Side-chain choices for a minibinder against the zebrafish CCM2 PID domain

A phenylalanine, set on a helix beside a beta strand, is the landmark of this site on the PID domain of zebrafish cerebral cavernous malformations protein 2 homolog.

Target sequence: LNDYIEKEVKYLGQLTSVPGYLNPSSRTEVLQLIDNARKSHQLAGQLTSEQDAVVSLSAYNVKLVWRDGEDIILRVPIHDIAAVSYIRDDSLHLVVLKTAQEPGGSPCHSTEMSKSPTLSSLSESGAVLVEVCCLLVLAVDNKAAAEELCLLLSQVFQIVYTESTIDFLDRAIFDGATTPTRHLSIYS

Starting minibinder, 88 residues: HRPLEERPDGEGDHLVVDALKVRQPKHRQIAAALFRDFLRAWREGDRRSADIYWRALLALRDLAALNGVHFSPERLRALDAYERERNQ

Predicted complex (target, then binder):
């Protein structure tokens, strides 16, 4: 799929080193992080034309470009995105993407959280290792625009997963036999 | 394909799309279809078809596990049993 879908957004910023157990379904947890980040100037405090950006969605990545100057802000591979959330905060319509912090790393896919990450993350030296992620924070004009962006990402996740799974199975069968698995073509 | 879920009013509008939950149902659907065809082919003695389905299921097992989807112990035992029969 080489098509791109472009949407105008405002880019508030990116939070890094967010605990990977963050539950993107929890409005309270996400808003607390955003509020703290705005107070510490990690995110834009006011939404002016300086935050205007264009998000481009494809089967390969989410690309974010400044409206002015068209400089690339960031490009996130679809496989690095764990979730997208729409959260209304007063008059703001926020769209938040939970993403991997390292390129090609684990995006912390679970939306159901362990409250005690230290038991599963303890290193041999005794240091606590907590898996981290990023949050990309966007704002859109209204609820409909936020829902559209979430819907588009849901469709991209479905396409990428289905195509990747079919291609993987076809190659596995081709390498070991002769014909691709034709039955999988009906899952589109 | 599953529509986006809308949460009730009360804390403002809220919607979440979890990539893992979108991916997991598709793995399960694909696995179910392959196991049905595999077991039918094996039971009917169609070894050519059973081999093809068996190889696909092994590949799907590995791919699904990377996405947090695991076959049941019953299904894993069936794959092992077929492997032993093939090697006789």
């Amino acid at each position: 799929l080489n098509d791109y879908i472009e949407k105008e957004v405002k880019y508030l910023g990116q939070l890094t080193s967010v605990p990977g157990y963050l539950n993107p379904s929890s409005r309270t947890e996400v808003l607390q992080l955003i509020d703290n980040a705005r107070k510490s100037h990690q995110l834009a405090g006011q939404l002016t034309s300086e935050q205007d950006a264009v998000v481009s969605l494809s089967a390969y990545n989410v690309k974010l470009v400044w409206r002015d100057g068209e400089d690339i802000i960031l490009r996130v591979p679809i496989h690095d995105i764990a979730a997208v959330s729409y959260i209304r905060d007063d008059s703001l319509h926020l769209v938040v993407l939970k993403t991997a912090q390292e390129p090609g790393g684990s995006p912390c896919h679970s939306t159901e959280m362990s409250k005690s990450p230290t038991l599963s993350s303890l290193s041999e030296s005794g240091a606590v290792l907590v898996e981290v992620c990023c949050l990309l924070v966007l704002a859109v004009d209204n609820k409909a625009a936020a829902e559209e962006l979430c819907l588009l990402l849901s469709q991209v996740f479905q396409i990428v997963y289905t195509e990747s799974t079919i291609d993987f199975l076809d190659r596995a069968i081709f390498d070991g036999a002769t014909t691709p698995t034709r039955h999988l073509s009906i899952y589109s | 394909h599953r529509p986006l879920e809308e949460r009730p009013d009360g804390e403002g509008d809220h919607l979440v799309v979890d990539a893992l939950k979108v991916r997991q149902p598709k793995h399960r659907q694909i696995a179910a279809a392959l196991f049905r065809d595999f077991l039918r082919a094996w039971r009917e003695g169609d070894r050519r078809s059973a081999d093809i389905y068996w190889r696909a299921l092994l590949a799907l097992r590995d791919l699904a596990a990377l996405n947090g989807v695991h076959f049941s112990p019953e299904r894993l035992r069936a794959l092992d049993a077929y492997e032993r029969e093939r090697n006789q």

All structures and binding outcomes here are computed predictions, with nothing measured. Each variant edits the binder and is compared with the parent sequence, meaning the best design up to that point.

1. The predicted consequence of L4M is probably a loss in binding. Neither leucine nor methionine at this loop position gives a reliably placed binder, so there are no contacts to explain it. The start remains the parent sequence.

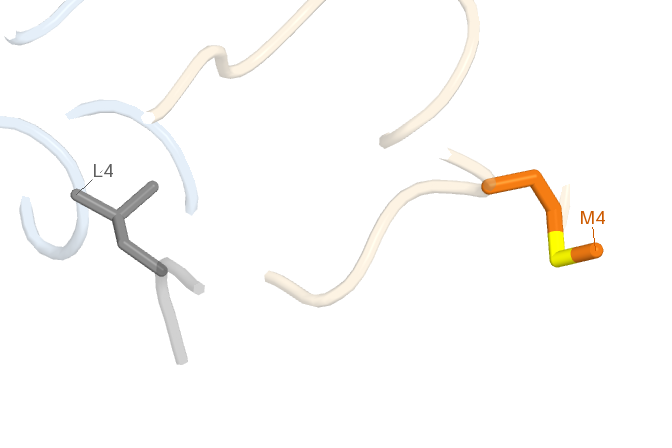
L4M, with the old binder overlaid on the new pose, the old side chain gray and the new orange; target residues, blue in these views, are too distant to appear. These views use one predicted model apiece and draw its polar contacts as dashes; a bond that most other predictions lack is treated as absent in the text.

2. E11N+L20E likely binds far more tightly in the model and becomes the parent sequence. The binder now has a defined pose, yet its loop residue Asn11 makes no lasting contact, and Glu20, on its first helix, only grazes target His109 and Ser110. These contacts don't explain the gain, and neither edit can be credited alone.

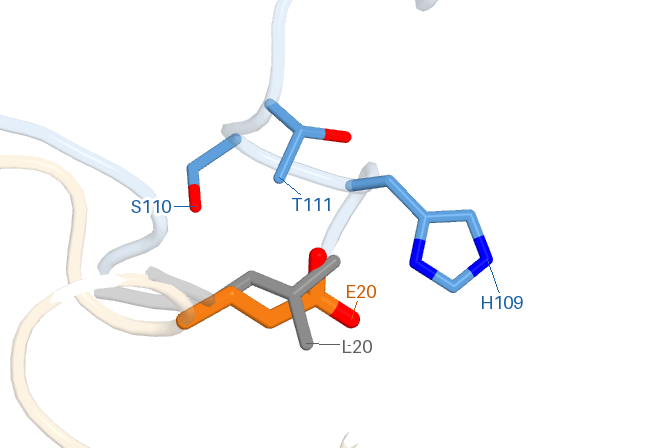
L20E beside target His109, Ser110 and Thr111.

3. The L15A+V17L variant is predicted to bind far worse, and it is dropped. In the parent sequence, binder strand residues Leu15 and Val17 pair with the backbone of target Tyr86 and Val84. Leu15 also lies against target Glu147 and Cys150, and Val17 against Val84, Cys150, Ser154 and Phe157. The variant has no dependable pose, perhaps because shrinking one side chain and enlarging the other spoils the strand's fit.

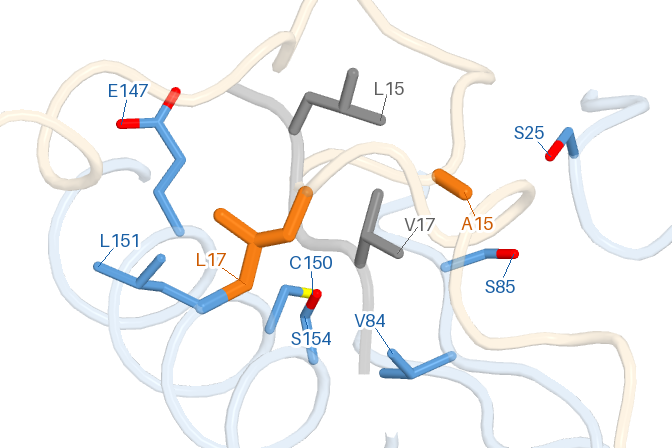
L15A+V17L, old binder overlaid on the new pose, with target residues including Val84, Glu147, Cys150 and Ser154.

4. Under P8N, the interface is expected to become slightly stronger, and the edit is kept. Binder loop residue Asn8 retains proline's packing and backbone pairing with target Asp90 and adds a hydrogen bond from its own backbone, plausibly through the NH that proline lacks. Binder Arg7 also settles against Asp90.

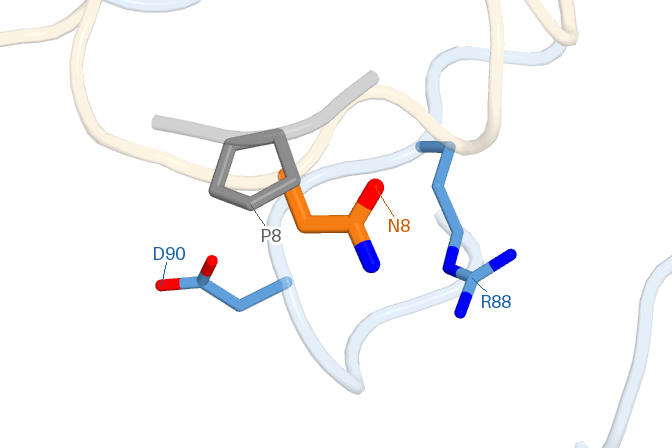
P8N with target Arg88 and Asp90.

5. Modeled next is L4S+G10Q, which appears to leave binding about the same and is not kept. Binder Leu4 rests on target Thr28, Leu31 and Gln32, whereas the smaller serine only brushes Thr28. Binder Gln10 loses glycine's faint touch on target Arg88. New contacts may compensate: binder His1 hydrogen-bonds to target Lys39, and binder Arg7 moves onto target Leu31 and Asp89.

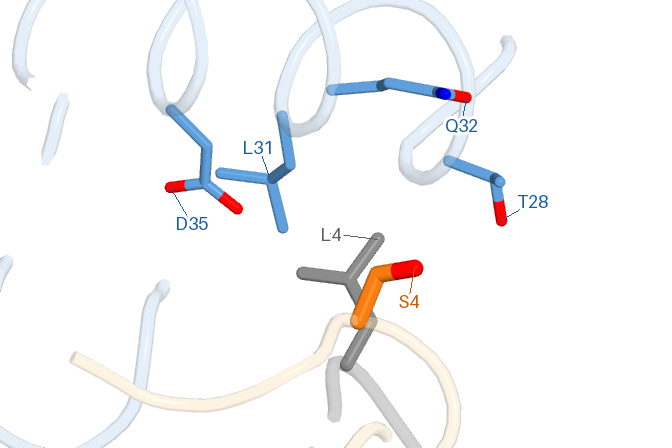
L4S with target Thr28, Leu31, Gln32 and Asp35.

6. For N8L+K26E, the computed consequence is a large loss, so the parent sequence stands. With no reliable pose, the bonds from binder Asn8 to target Asp90 disappear, as does the packing of binder helix residue Lys26 on target Tyr161 and Thr162. Either the greasy loop residue or the charge reversal could be responsible.

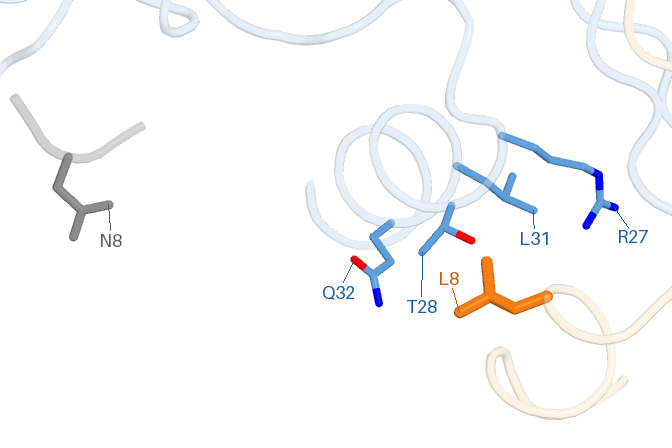
N8L, old binder overlaid on the new pose, with target Arg27, Thr28, Leu31 and Gln32.

7. V17I is predicted to be on par with the parent sequence, and valine stays. Isoleucine keeps the backbone pairing with target Val84 and the packing on Val84, Cys150, Ser154 and Phe157. The pocket seems to accept a slightly larger beta-branched residue without rewarding it.

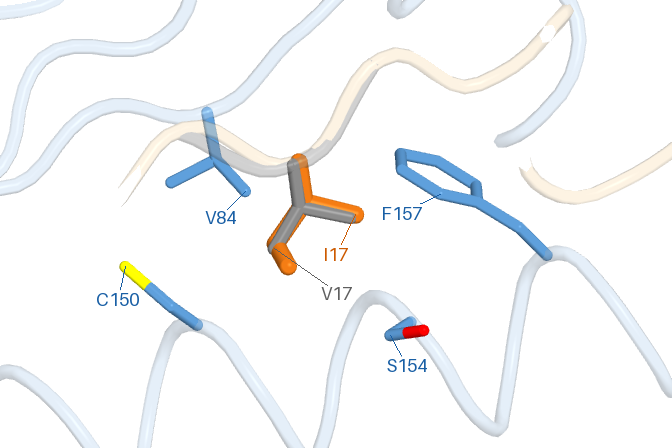
V17I among target Val84, Cys150, Ser154 and Phe157.

8. The E20R+I30L variant binds worse in the prediction and is set aside. Binder Arg20 now leans on target His109, while Leu30, further along the same helix, trades target Thr165 for Ile166, Leu169 and Tyr187. Binder Asp37 loses its packing on Tyr187, and binder Arg40 comes near the like-charged target Arg182, which may outweigh the added contact.

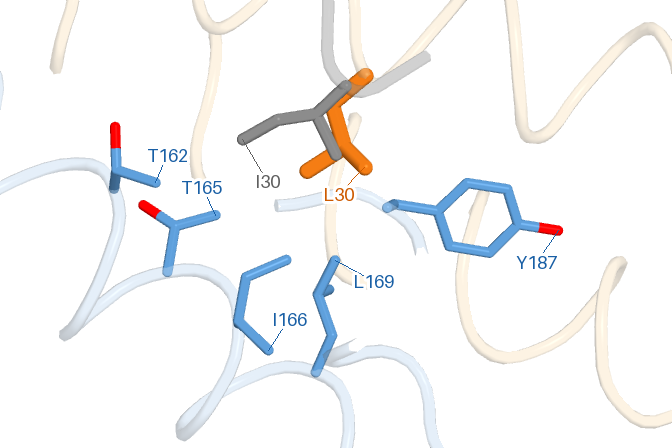
I30L with target Thr162, Thr165, Ile166, Leu169 and Tyr187.

9. Under E20L+A56K, the modeled interface becomes weaker, and the pair is dropped. Binder Leu20 rests on target His109. On the binder's second helix, Lys56 keeps alanine's contact with target Ile173, reaches Leu169 and forms a salt bridge with Asp170. That looks favorable locally, so the cost may lie elsewhere: binder Val22 leaves target Phe157, and binder Ala33 and Leu34 leave target Tyr187.

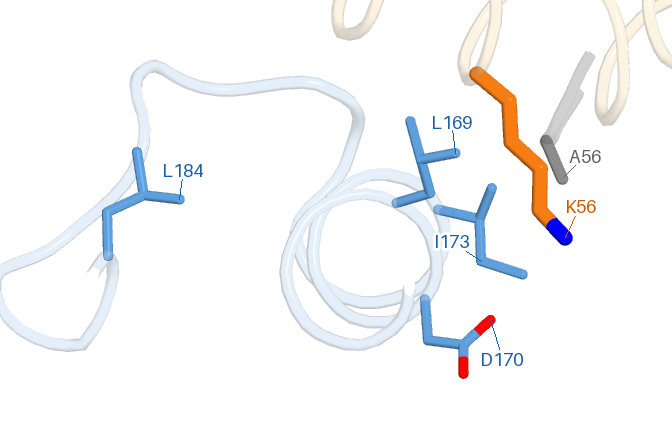
A56K in the double variant, with target Leu169, Asp170, Ile173 and Leu184.

10. Modeled alone, A56K appears to leave binding unaffected and is not carried forward. The salt bridge to target Asp170 forms again, but binder Ala33, Leu34 and Asp37 lose contacts with target Tyr187, possibly cancelling its benefit. The lysine by itself therefore doesn't account for the previous loss.

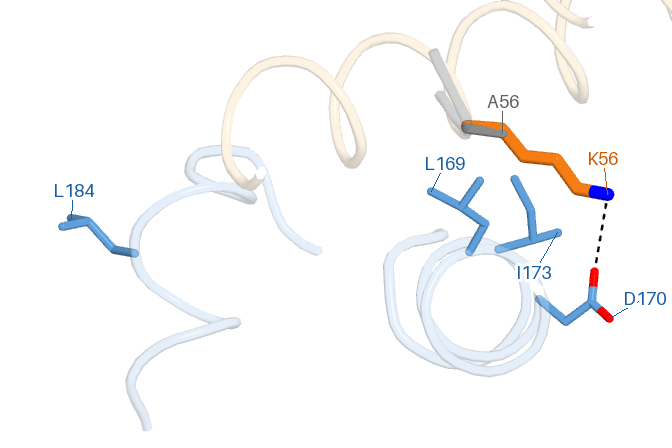
A56K alone, with target Leu169, Asp170, Ile173 and Leu184.

11. R2D+P25W brings a predicted gain and becomes the parent sequence. Binder position 2 gives up its salt bridge to target Asp90, while Trp25 on the first helix reaches target Gln158, where proline had no steady partner. The pose shifts: binder Leu4 leaves target Thr28 and Leu31, and binder Asp13 pairs with the backbone of target Arg88. Extending the strand pairing may help, though the two edits can't be separated.

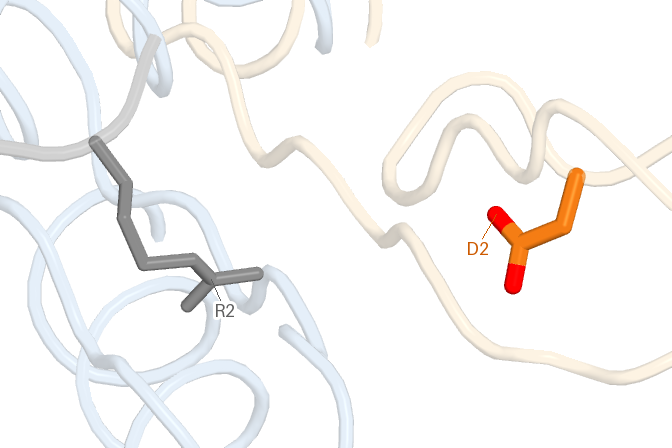
R2D, old binder overlaid on the new pose, with no target residue near enough to draw.

12. L15P+H27Y is computed to bind far more loosely and is discarded. Binder Leu15 had paired with target Tyr86, and binder His27 had hydrogen-bonded to target Tyr161; now no trustworthy pose emerges. Proline is a natural suspect because it removes a backbone NH from a pairing strand, but the bulkier tyrosine may contribute.

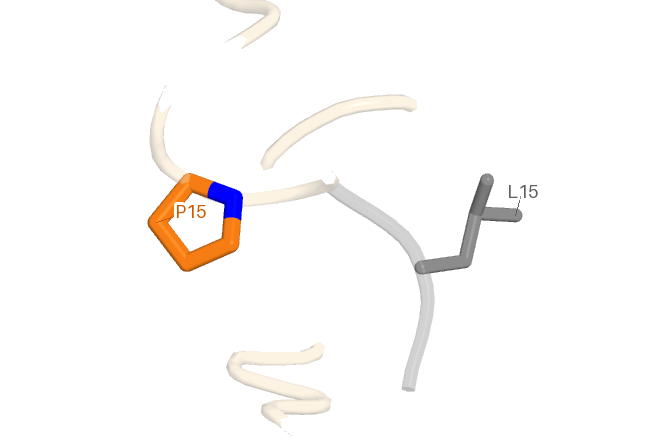
L15P, old binder overlaid on the new pose, with no target residue in drawing range.

13. For the V22H variant, predicted binding is worse, so valine stays. On the binder's first helix, Val22 touches target Phe157 and Gln158, whereas histidine keeps only Gln158. The pose shifts, and binder Leu15 loses target Glu147. A compact nonpolar side chain probably suits the phenylalanine better than a polar ring does.

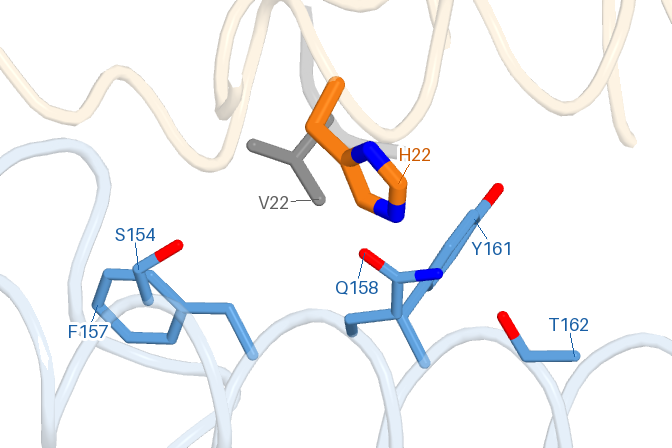
V22H with target Ser154, Phe157, Gln158, Tyr161 and Thr162.

14. Under E20L, the interface is expected to become stronger, and this return to the starting residue is kept. Leucine only skims target Ala82 and His109, so the benefit may be indirect: binder Ala19 and Val22 gain packing on target Tyr161 as binder His27 moves from there to target Thr165. Since variants 2 and 9 point the other way, the effect of this position seems to depend on the surrounding sequence.

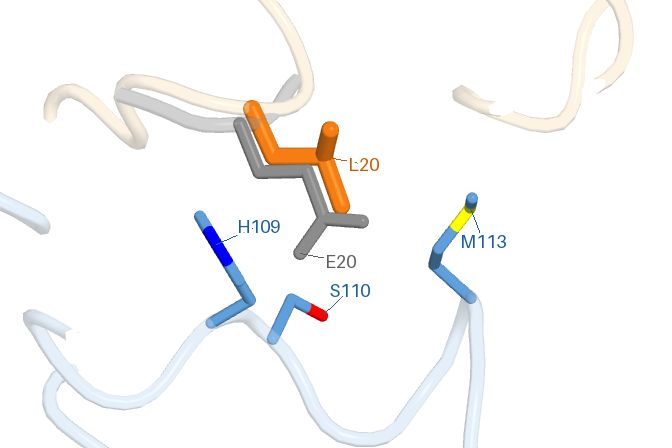
E20L with target His109, Ser110 and Met113.

15. The model for L15N suggests severely impaired binding, and the parent sequence is unchanged. Leucine lies against target Tyr86, Glu147 and Cys150, but with asparagine the binder finds no settled placement. Asparagine could still offer the same backbone hydrogen bonds, so this single edit points to the hydrophobic side chain as an anchor.

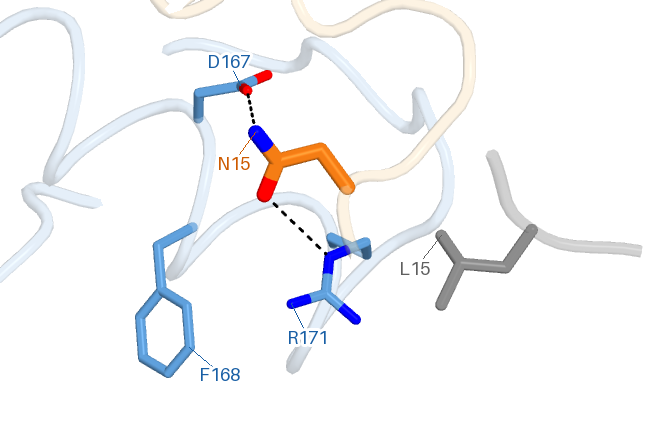
L15N, old binder overlaid on the new pose, with target Asp167, Phe168 and Arg171.

16. The predicted result of D13Q+A19M is a loss, and neither edit is kept. Binder Gln13 holds target Arg88 just as aspartate does. Binder Met19 still pairs with the backbone of target Ala82, but exchanges alanine's packing on Phe157 and Tyr161 for His109. Methionine may be too long to fit beside those rings, although it isn't tested alone.

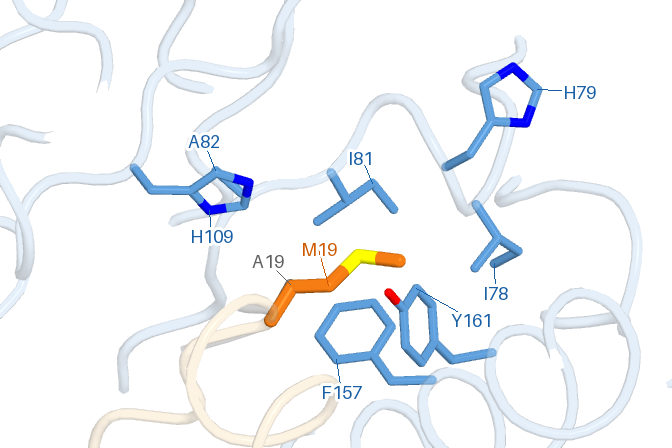
A19M with target residues including Ala82, His109, Phe157 and Tyr161.

17. E5I is predicted to bind slightly more tightly and enters the parent sequence. Glutamate in this binder loop touches target Leu151, while isoleucine covers both Cys150 and Leu151, a nonpolar patch that likely suits it better. Binder Asp13 also gains a salt bridge to target Lys143, though binder Leu15 loses its contact with Cys150.

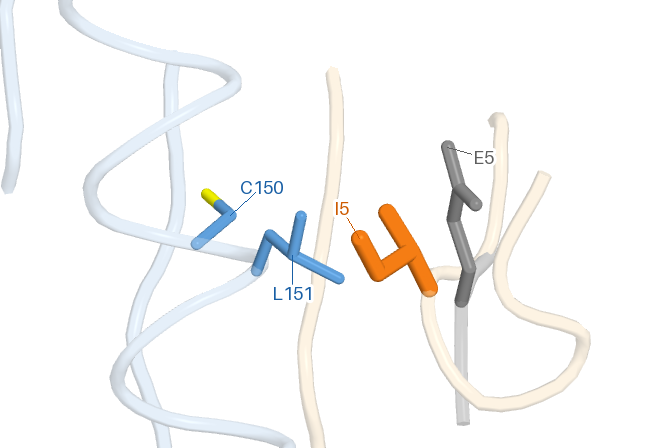
E5I with target Cys150 and Leu151.

18. The H14V variant is expected to bind no differently, and histidine stays. On the binder strand, His14 hydrogen-bonds to the backbone of target Pro24 and contacts Ser25, Ser26, Arg27 and Ile87. Valine keeps only Ser25 and Arg27. New salt bridges, from binder Arg7 to target Glu147 and binder Arg55 to target Asp175, may make up the difference.

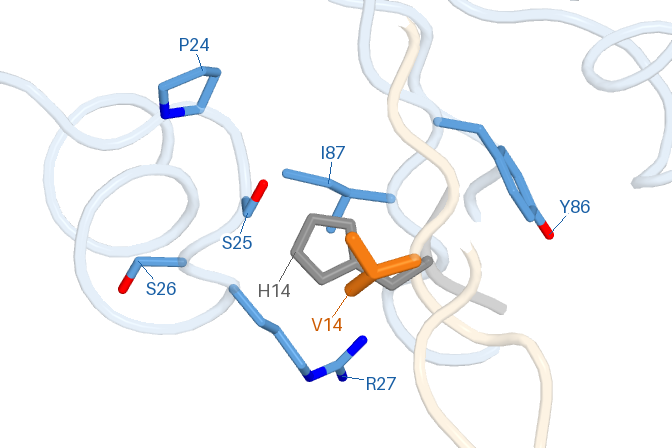
H14V with target Pro24, Ser25, Ser26, Arg27, Tyr86 and Ile87.

The best design overall is variant 17, which differs from the start by R2D+E5I+P8N+E11N+P25W. Its interface is confidently modeled, and it is predicted to bind far better than the start.

Final sequence: HDPLIERNDGNGDHLVVDALKVRQWKHRQIAAALFRDFLRAWREGDRRSADIYWRALLALRDLAALNGVHFSPERLRALDAYERERNQ

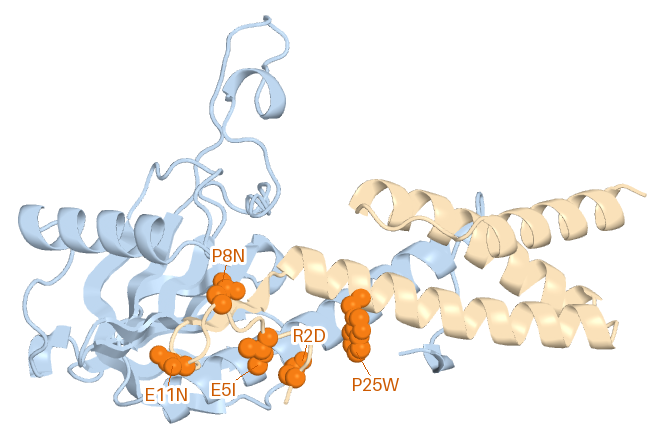
The whole final complex, with the target pale blue, the binder pale orange and the side chains that differ from the start as orange spheres.

So what does this target want? The predictions favor a binder that runs along its strand, with binder positions 13, 15, 17 and 19 pairing with the backbones of target Arg88, Tyr86, Val84 and Ala82. The clearest side-chain preference is for hydrophobic leucine at binder position 15, while valine and isoleucine serve about equally at 17. Around target Phe157 and Tyr161, the models favor small nonpolar residues: binder Val22 and, less certainly, Ala19.

Further out, binder Ile5 on target Cys150 and Leu151 helps slightly, Leu20 helps in the later background, and Asp2 and Trp25 are favored as a pair. Asn8 brings a slight gain, though its partner changes from target Asp90 to Ser25 in the final pose. Binder Lys26, His27 and Ile30 line the target helix from Tyr161 to Ile166, and binder Ala33, Leu34 and Asp37 meet target Tyr187, but none of these binder residues is tested singly.

The predictions argue against asparagine at binder position 15, and probably alanine or proline too, as well as histidine at 22 and possibly long side chains at 19. They also give no reward for a peripheral salt bridge that comes with lost packing elsewhere.